Antibody Fv variants against prefoldin subunit beta

The target is prefoldin subunit beta from Pyrococcus horikoshii: MQNIPPQVQAMLGQLDTYQQQLQLVIQQKQKVQADLNEAKKALEEIETLPDDAQIYKTVGTLIVKTTKEKAVQELKEKIETLEVRLNALNRQEQKINEKVKELTQKIQAALRPPTAG

The starting Fv, numbered sequentially along each chain: VH: EVQLVQSGAEVKKPGESLKISCKGSGYTFTKYRIGWVRQMPGKGLEWMGIIAPDSSNIRYSPSFQGQVTISADKSITTAYLQWSSLKASDTAMYYCARVDEWIGGYGIDLWGQGTLVTVSS VL: DIVMTQTPLSSPVTLGQPASISCRSSQSLSHYIFERGLSWLQQRPGQPPRLLIYEADELESGVPDRFSGSGAGTDFTLKISRVEAEDVGVYYCMQDLEPPLTFGGGTKVEIK

The two are predicted to dock like this:
């Protein structure tokens, strides 16, 4: 600490912040992936049923009758939403990883002895 | 030469059907969703809906649900917007738009040139 | 639906002078860290819209660096540092975070 230049100390603080943000993104990503897997499994199961199958869904504390056609459409919209969210989280993870790489290289360069030149 | 090329202007009467097209070229068509946007004369932009050409999964704006049909034919890299019965209030410019997830969730990085639809008695 | 409110409605500007356009959303456009689901579009007279800025402040390829974006949460700004004749047109903000996608009402930039 005492031998670290102020500019490097600031960059180390930024690095710690990015690493904490990365942990949050990873946690959110795991949740969204689990929800996506569940929705895909539900869609797969419903699509094996006859077109006139009696299907029920949960709405709050109620169980409500629906049709296969409506349930399939609702699941497809949910899957789209979750896929878009997962892709956004993947981009944020990639962006943070790139920032970490850049900052690490800057810290390493700032800590090397000067060379002529 | 990445582009979206739309079909030409249409002049129609109320009650007629219409199908307009948007051909994507210069990129892998099935890797991007295609959206449709309406611009009424002298007005702003309105999102109508979006299709994933690979899965044929469609999502409509609530304002346009049941009013239009969005479809795609990935074998000829073309998306479509279709009315079964046109109204005078459908008079507008219609744009197709490519959704690029790299620039945001539903970000639009490429627009077609537009198709002017005029519906009058 | 996320309502996008854009001001001013019209921005007449002297050539070479700056222009500033404001966009406010009814909800935060940040679901996740670093996410800003806000784009800026330019529509020149007689032309389709064109992407200028994505993620609130990232310039699209081929867009002059006199254009810049800023903002987070619900308040966003587009700036043109030195307005040129080719910048005449209508500018829209757009939220691309969730359907239905929604646009600001537009700001007409014109030379006075």
């Amino acid at each position: 600490m005492q031998n670290i230049p102020p500019q490097v100390q600031a960059m180390l603080g930024q690095l710690d912040t990015y690493q904490q943000q990365l942990q949050l993104v990873i946690q959110q990503k795991q949740k969204v992936q689990a929800d996506l897997n569940e929705a895909k499994k539900a869609l797969e199961e419903i699509e094996t049923l006859p077109d006139d199958a009696q299907i029920y869904k949960t709405v709050g504390t109620l169980i409500v009758k629906t049709t296969k056609e409506k349930a399939v459409q609702e699941l497809k919209e949910k899957i789209e939403t979750l896929e878009v969210r997962l892709n956004a989280l993947n981009r944020q993870e990639q962006k943070i990883n790139e920032k970490v790489k850049e900052l690490t290289q800057k810290i390493q360069a700032a800590l090397r002895p000067p060379t002529a030149g | 030469e990445v582009q979206l090329v739309q079909s030409g202007a249409e002049v129609k009467k109320p009650g007629e059907s219409l199908k307009i097209s948007c051909k994507g070229s210069g990129y892998t068509f099935t890797k991007y969703r295609i959206g449709w946007v309406r611009q009424m004369p002298g007005k702003g932009l309105e999102w109508m809906g979006i299709i994933a050409p690979d899965s044929s999964n469609i999502r409509y704006s609530p304002s346009f649900q049941g009013q239009v049909t969005i479809s795609a034919d990935k074998s000829i890299t073309t998306a479509y917007l279709q009315w079964s019965s046109l109204k005078a209030s459908d008079t507008a410019m219609y744009y197709c738009a490519r959704v690029d997830e790299w620039i945001g969730g539903y970000g639009i990085d490429l627009w077609g040139q537009g198709t002017l639809v005029t519906v009058s008695s | 639906d996320i309502v996008m409110t854009q001001t001013p409605l019209s921005s007449p500007v002297t050539l070479g002078q700056p222009a500033s356009i404001s966009c406010r959303s009814s909800q935060s456009l940040s679901h996740y860290i670093f996410e800003r689901g806000l784009s800026w579009l330019q529509q020149r007279p007689g032309q389709p819209p064109r992407l200028l800025i994505y993620e609130a402040d990232e310039l699209e390829s081929g867009v002059p660096d006199r254009f810049s974006g800023s903002g987070a949460g619900t308040d966003f700004t587009l700036k043109i540092s030195r307005v040129e004749a080719e910048d005449v047109g209508v500018y829209y903000c757009m939220q691309d975070l969730e359907p239905p996608l929604t646009f600001g009402g537009g700001t007409k930039v014109e030379i006075k």

Every structure and outcome here is a computed prediction, and none is measured in an assay.

In the starting design, the current lead, VH R59 hydrogen-bonds to target T81, and VH E101 to target N87 and, through a backbone bond, R91. What are VH R59->K and E101->W likely to do to binding?

Prediction: Likely diminish it. The variant has no reliable placement on the target, so contacts cannot explain the loss.

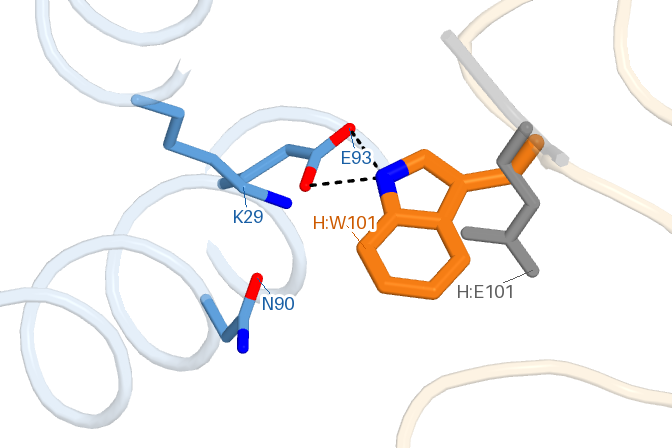
VH E101->W near target K29, N90 and E93, with the old binder laid onto the new pose, the old side chain gray, the new one orange and target residues blue. Only one of the repeated predictions is pictured each time, with dashes for its possible hydrogen bonds; some don't hold up in repeat predictions, and the text doesn't count them.

VH R59 bonds to target T81, while VL F34 rests against target Q21 and I96. Do VH R59->H and VL F34->I compromise binding relative to the current lead?

Prediction: Yes, they are expected to. Both new side chains are smaller and may fall short of their partners, though the pose is too uncertain to tell.

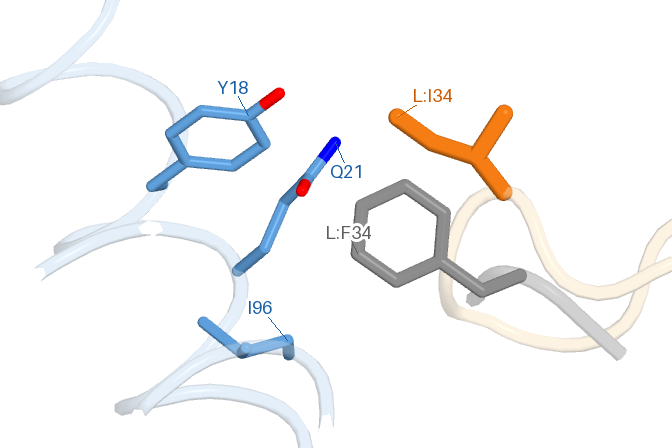
VL F34->I beside target Y18, Q21 and I96.

VL I33 lies against target Q21 and L24 and has a backbone hydrogen bond to Q92. VL E35 grazes target A88 and Q92, and VH R59 bonds to target T81. Do VH R59->Y, VL I33->T and VL E35->T weaken or strengthen binding?

Prediction: They likely weaken it. Threonine offers less nonpolar surface than isoleucine, but no dependable structure confirms that as the cause.

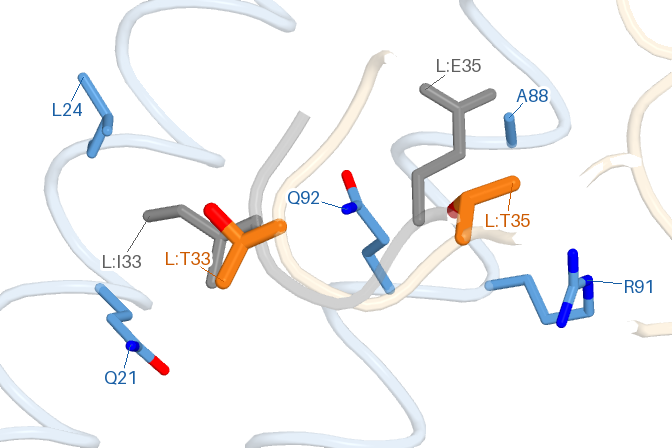
VL E35->T and I33->T with target Q21, L24, A88, R91 and Q92.

VH G104 brushes target R91, VH Y106 covers target E80 and V84 and hydrogen-bonds to E80, and VL I33 meets target Q21, L24 and Q92. Weaker or stronger: the binder with VH G104->E, VH Y106->V and VL I33->Q?

Prediction: Weaker, as modelled. The pose is unresolved, but giving up two packing side chains is a plausible cost.

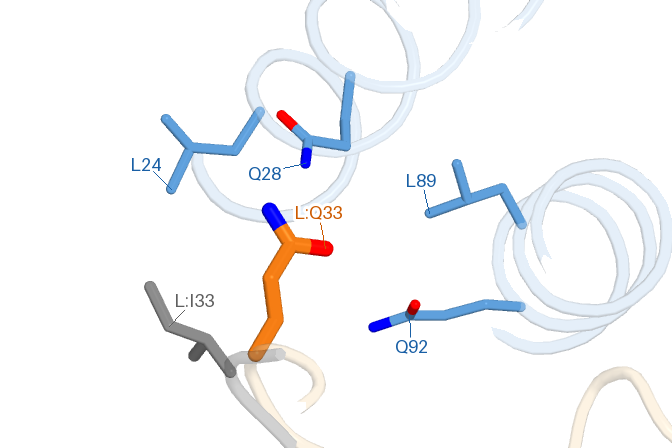
VL I33->Q near target L24, Q28, L89 and Q92, with the old binder overlaid on the new pose.

VH G104 only skims target R91, whereas VL I33 sits against target Q21 and L24. How does a variant with VH G104->Q and VL I33->R compare with the current lead?

Prediction: It probably underperforms. With no trustworthy pose the reason stays open, and the starting design remains the current lead.

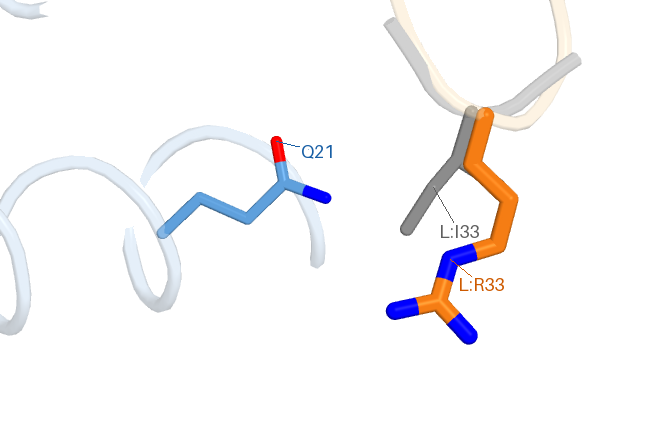
VL I33->R near target Q21, with the old binder overlaid on the new pose.

VH E101 bonds to target N87 and R91, and VL G37 has no consistent target contact. What are VH E101->I and VL G37->F likely to do to binding?

Prediction: Likely enhance it greatly, and this variant becomes the current lead. VH I101 packs against target V84 with a backbone hydrogen bond to N87, VH I103 settles against target R91, and VL F37 just reaches target A88. Isoleucine plausibly suits the nonpolar valine better than a charged glutamate does, although neither edit is tested alone.

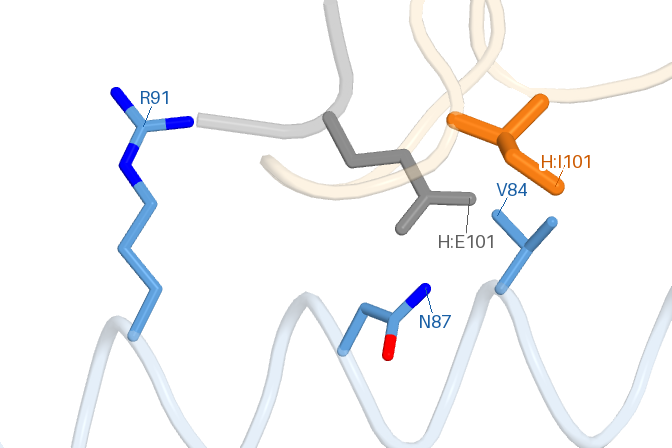
VH E101->I with target V84, N87 and R91.

VH Y32 makes no lasting target contact, while VH I103 has packing and a backbone hydrogen bond with target R91. Do VH Y32->N and I103->Y compromise binding relative to the current lead?

Prediction: No, predicted binding is about equal, and the edits are not kept. VH Y103 preserves both contacts, suggesting that either large side chain can lie along the arginine. A new salt bridge from VH R33 to target E83 brings no clear net gain.

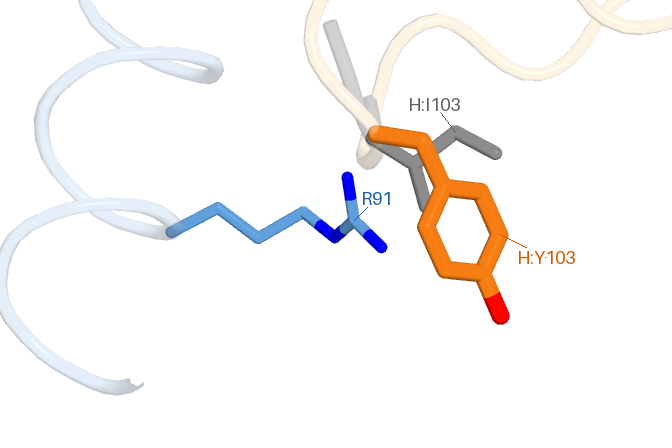
VH I103->Y beside target R91.

VH W102 leans on target N87, and VH Y106 on target E80 and V84. Do VH W102->S and Y106->R weaken or strengthen binding?

Prediction: They likely weaken it sharply. No credible pose emerges. Removing two aromatic side chains may cost too much packing, but this variant cannot separate their effects.

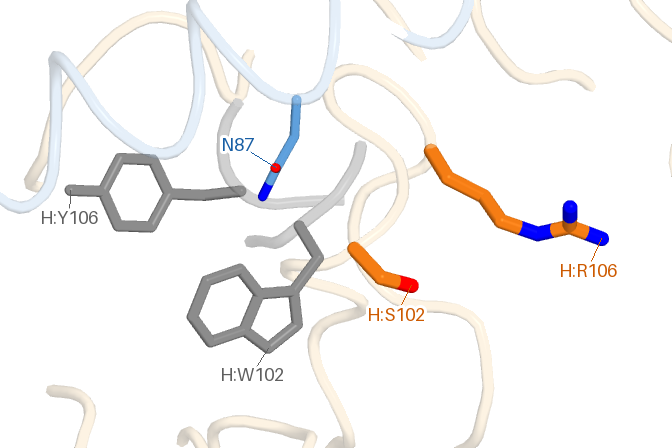
VH Y106->R and W102->S near target N87, with the old binder overlaid on the new pose.

VH N57 rests on target K76, and VH Y106 engages target E80 and V84. Weaker or stronger: the binder with VH N57->Y and Y106->Q?

Prediction: Much weaker, as computed, with the pose in doubt. Another loss involving VH Y106 suggests that its ring matters, though each replacement comes with other edits.

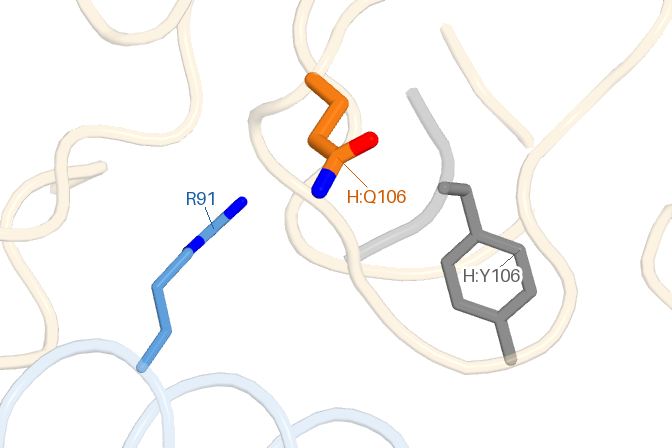
VH Y106->Q near target R91, with the old binder overlaid on the new pose.

VH A52 has no stable target contact, VH N57 touches target K76, and VH W102 touches target N87. How does a variant with VH A52->N, N57->L and W102->S compare with the current lead?

Prediction: It probably outperforms it by far, and it becomes the current lead. VH L57 spans target K76, E77 and E80, while VH N52 and S102 lightly touch target E80 and N87, respectively. VH R33 gains a salt bridge to target E83, and VH S55 a backbone hydrogen bond to target K76. Leucine may fit because even charged side chains have nonpolar stems to pack against. VH W102 appears dispensable here, which adds suspicion to VH Y106->R in the earlier pairing.

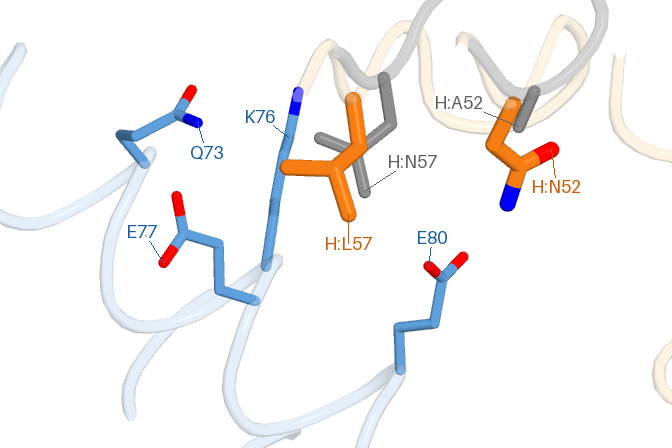
VH N57->L and A52->N with target Q73, K76, E77 and E80.

VH I103 packs against target R91, and VH G104 grazes target V84, N87 and A88. What are VH I103->D and G104->K likely to do to binding?

Prediction: Likely diminish it severely. VH D103 trades packing for a backbone hydrogen bond to target R91, and VH K104 presses its positive charge close to that same arginine. Repulsion is a likely contributor, along with the lost salt bridge from VH R33 to target E83.

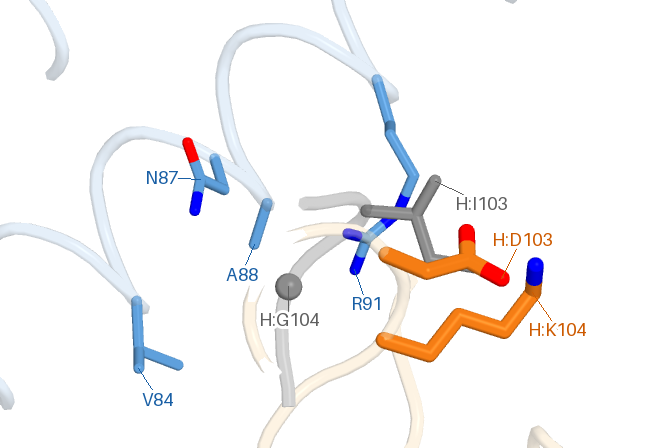
VH I103->D and G104->K with target V84, N87, A88 and R91.

VH I58 has a backbone hydrogen bond to target Q73, VH I101 meets target V84 and N87, and VL F34 nestles among target Q92, K95, I96 and K99. Do VH I58->Q, VH I101->Y and VL F34->H compromise binding?

Prediction: Yes, the expected loss is large. VH Q58 and Y101 keep the old contacts, and the tyrosine adds hydrogen bonds to target E80 and R91. VL H34 bonds to target Q21 but leaves K95, I96 and K99, while VH R33 loses its salt bridges to target E80 and E83. The new bonds apparently cannot repay those losses.

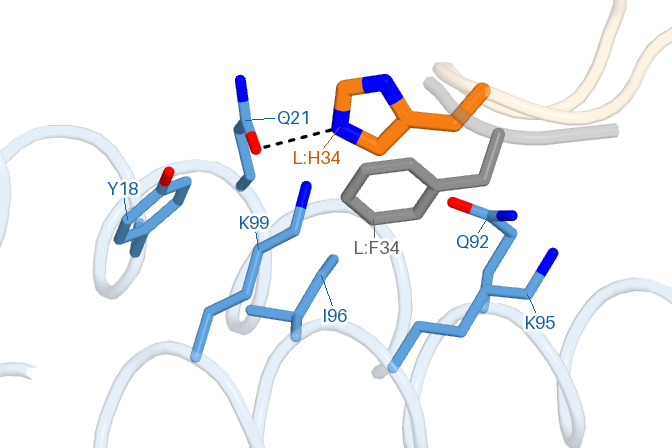
VL F34->H with target Y18, Q21, Q92, K95, I96 and K99.

VH R33 forms salt bridges with target E80 and E83, VH G105 brushes target V84, and VL Y32 lies on target L89 and Q92. Do VH R33->N, VH G105->K and VL Y32->W weaken or strengthen binding?

Prediction: They likely weaken it. VL W32 spreads over target L24, V25, Q28 and Q92, but VH N33 manages only a hydrogen bond to target E80, and VH K105 sits near target R91. Exchanging charge attraction for repulsion probably outweighs the broader packing.

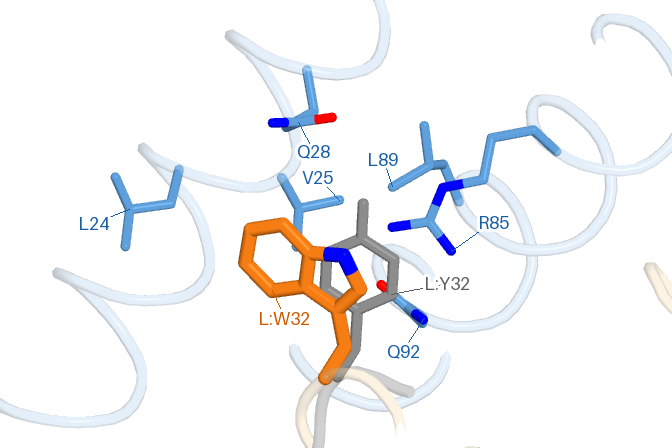
VL Y32->W with target L24, V25, Q28, R85, L89 and Q92.

VL H31 has no regular target partner, while VL Y32 contacts target L89 and Q92. Weaker or stronger: the binder with VL H31->T and Y32->Q?

Prediction: Neither, as modelled, so the current lead stands. VL Q32 stays against target Q92 and hydrogen-bonds to Q28, which may compensate for the missing ring.

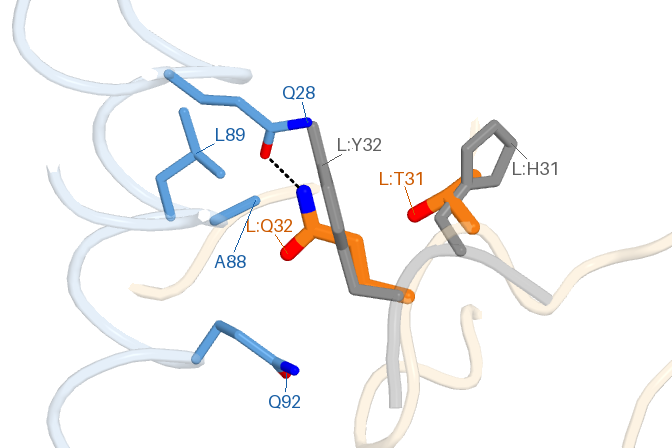
VL Y32->Q and H31->T with target Q28, A88, L89 and Q92.

VH I101 packs against target V84 and VL I33 against target Q21 and I96, with backbone hydrogen bonds to target N87 and Q92, respectively. How does a variant with VH I101->E and VL I33->Q compare with the current lead?

Prediction: It probably underperforms, and the pose shifts. VH E101 still reaches target V84 and bonds to N87 and R91, but VL Q33 only skims target L24 and Q28. Both positions seem to prefer aliphatic side chains, though the shift obscures which matters more.

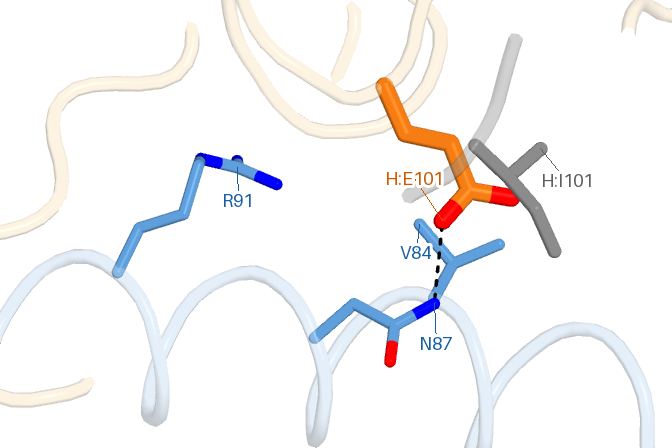
VH I101->E with target V84, N87 and R91.

VH I103 rests on target R91, and VL F34 on target Q92, K95, I96 and K99. VL E35 lies against target R91 and Q92, forming a salt bridge with the arginine. What are VH I103->Y, VL F34->N and VL E35->D likely to do to binding?

Prediction: Likely very little, and the current lead stays. VH Y103 holds target R91, while VL N34 and D35 make only faint contact. Gains elsewhere may compensate: VH N52 bonds to target E80, VL H31 meets target R85, and VL Y32 meets target Q28.

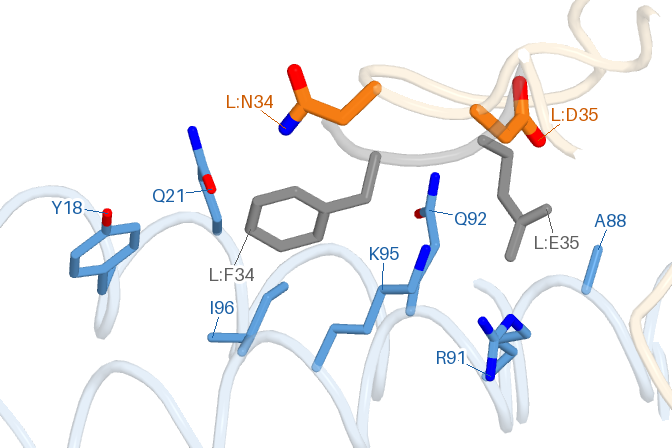
VL F34->N and E35->D with target Y18, Q21, A88, R91, Q92, K95 and I96.

VL I33 contacts target Q21, Q92 and I96, while VL E35 touches target Q92 and pairs with the charge of R91. Do VL I33->L and E35->L compromise binding relative to the current lead?

Prediction: No, a slight improvement is expected, making this the current lead. VL L33 keeps target Q21, and VL L35 packs against target A88, R91 and K95. That nonpolar contact may offset the lost salt bridge. Target E80 also gains a hydrogen bond from VH N52 and loses one from VH Y106.

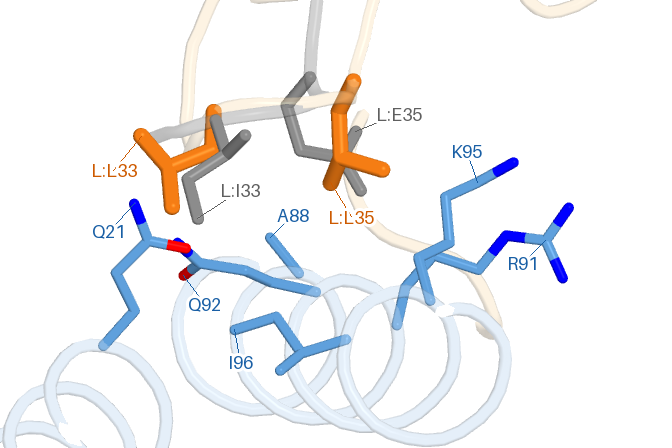
VL E35->L and I33->L with target Q21, A88, R91, Q92, K95 and I96.

This variant is the best overall, predicted to bind far better than the start through a confidently modelled interface. It carries VH A52->N, N57->L, E101->I and W102->S with VL I33->L, E35->L and G37->F.

Its sequence is: VH: EVQLVQSGAEVKKPGESLKISCKGSGYTFTKYRIGWVRQMPGKGLEWMGIINPDSSLIRYSPSFQGQVTISADKSITTAYLQWSSLKASDTAMYYCARVDISIGGYGIDLWGQGTLVTVSS VL: DIVMTQTPLSSPVTLGQPASISCRSSQSLSHYLFLRFLSWLQQRPGQPPRLLIYEADELESGVPDRFSGSGAGTDFTLKISRVEAEDVGVYYCMQDLEPPLTFGGGTKVEIK

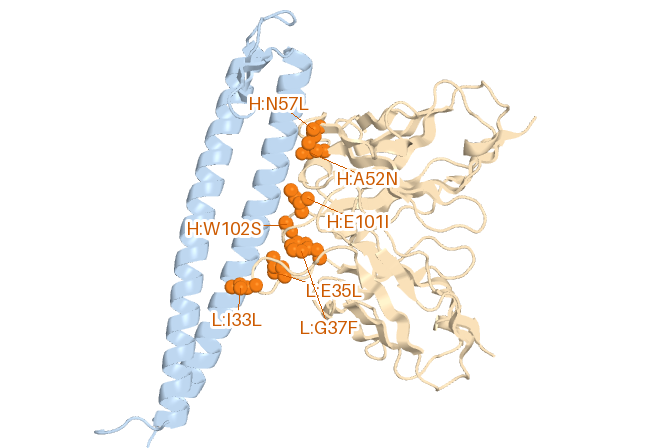
The final complex, with the target pale blue, the binder pale orange and side chains that differ from the start as orange spheres.

What does this target want from a binder? The predictions favor nonpolar packing along its charged helical surface, with the caution that no edit is tested alone. That means leucine at VH 57 against target K76, E77 and E80, isoleucine at VH 101 and tyrosine at VH 106 against target V84, and isoleucine or tyrosine at VH 103 against target R91. They also favor aliphatic residues at VL 33, by target Q21, and more tentatively at VL 35, by target A88, R91 and K95. VL Y32 and F34 add packing, though each can be replaced in some combinations.

Around this packing, the favored design matches charges: VH R33 with target E80 and E83, VH R59 with target E80, and VL E55 with target R91 and K95. The predictions disfavor variants that put lysine at VH 104 or 105 near target R91, make VL 33 polar, or replace VH R33, R59 or Y106.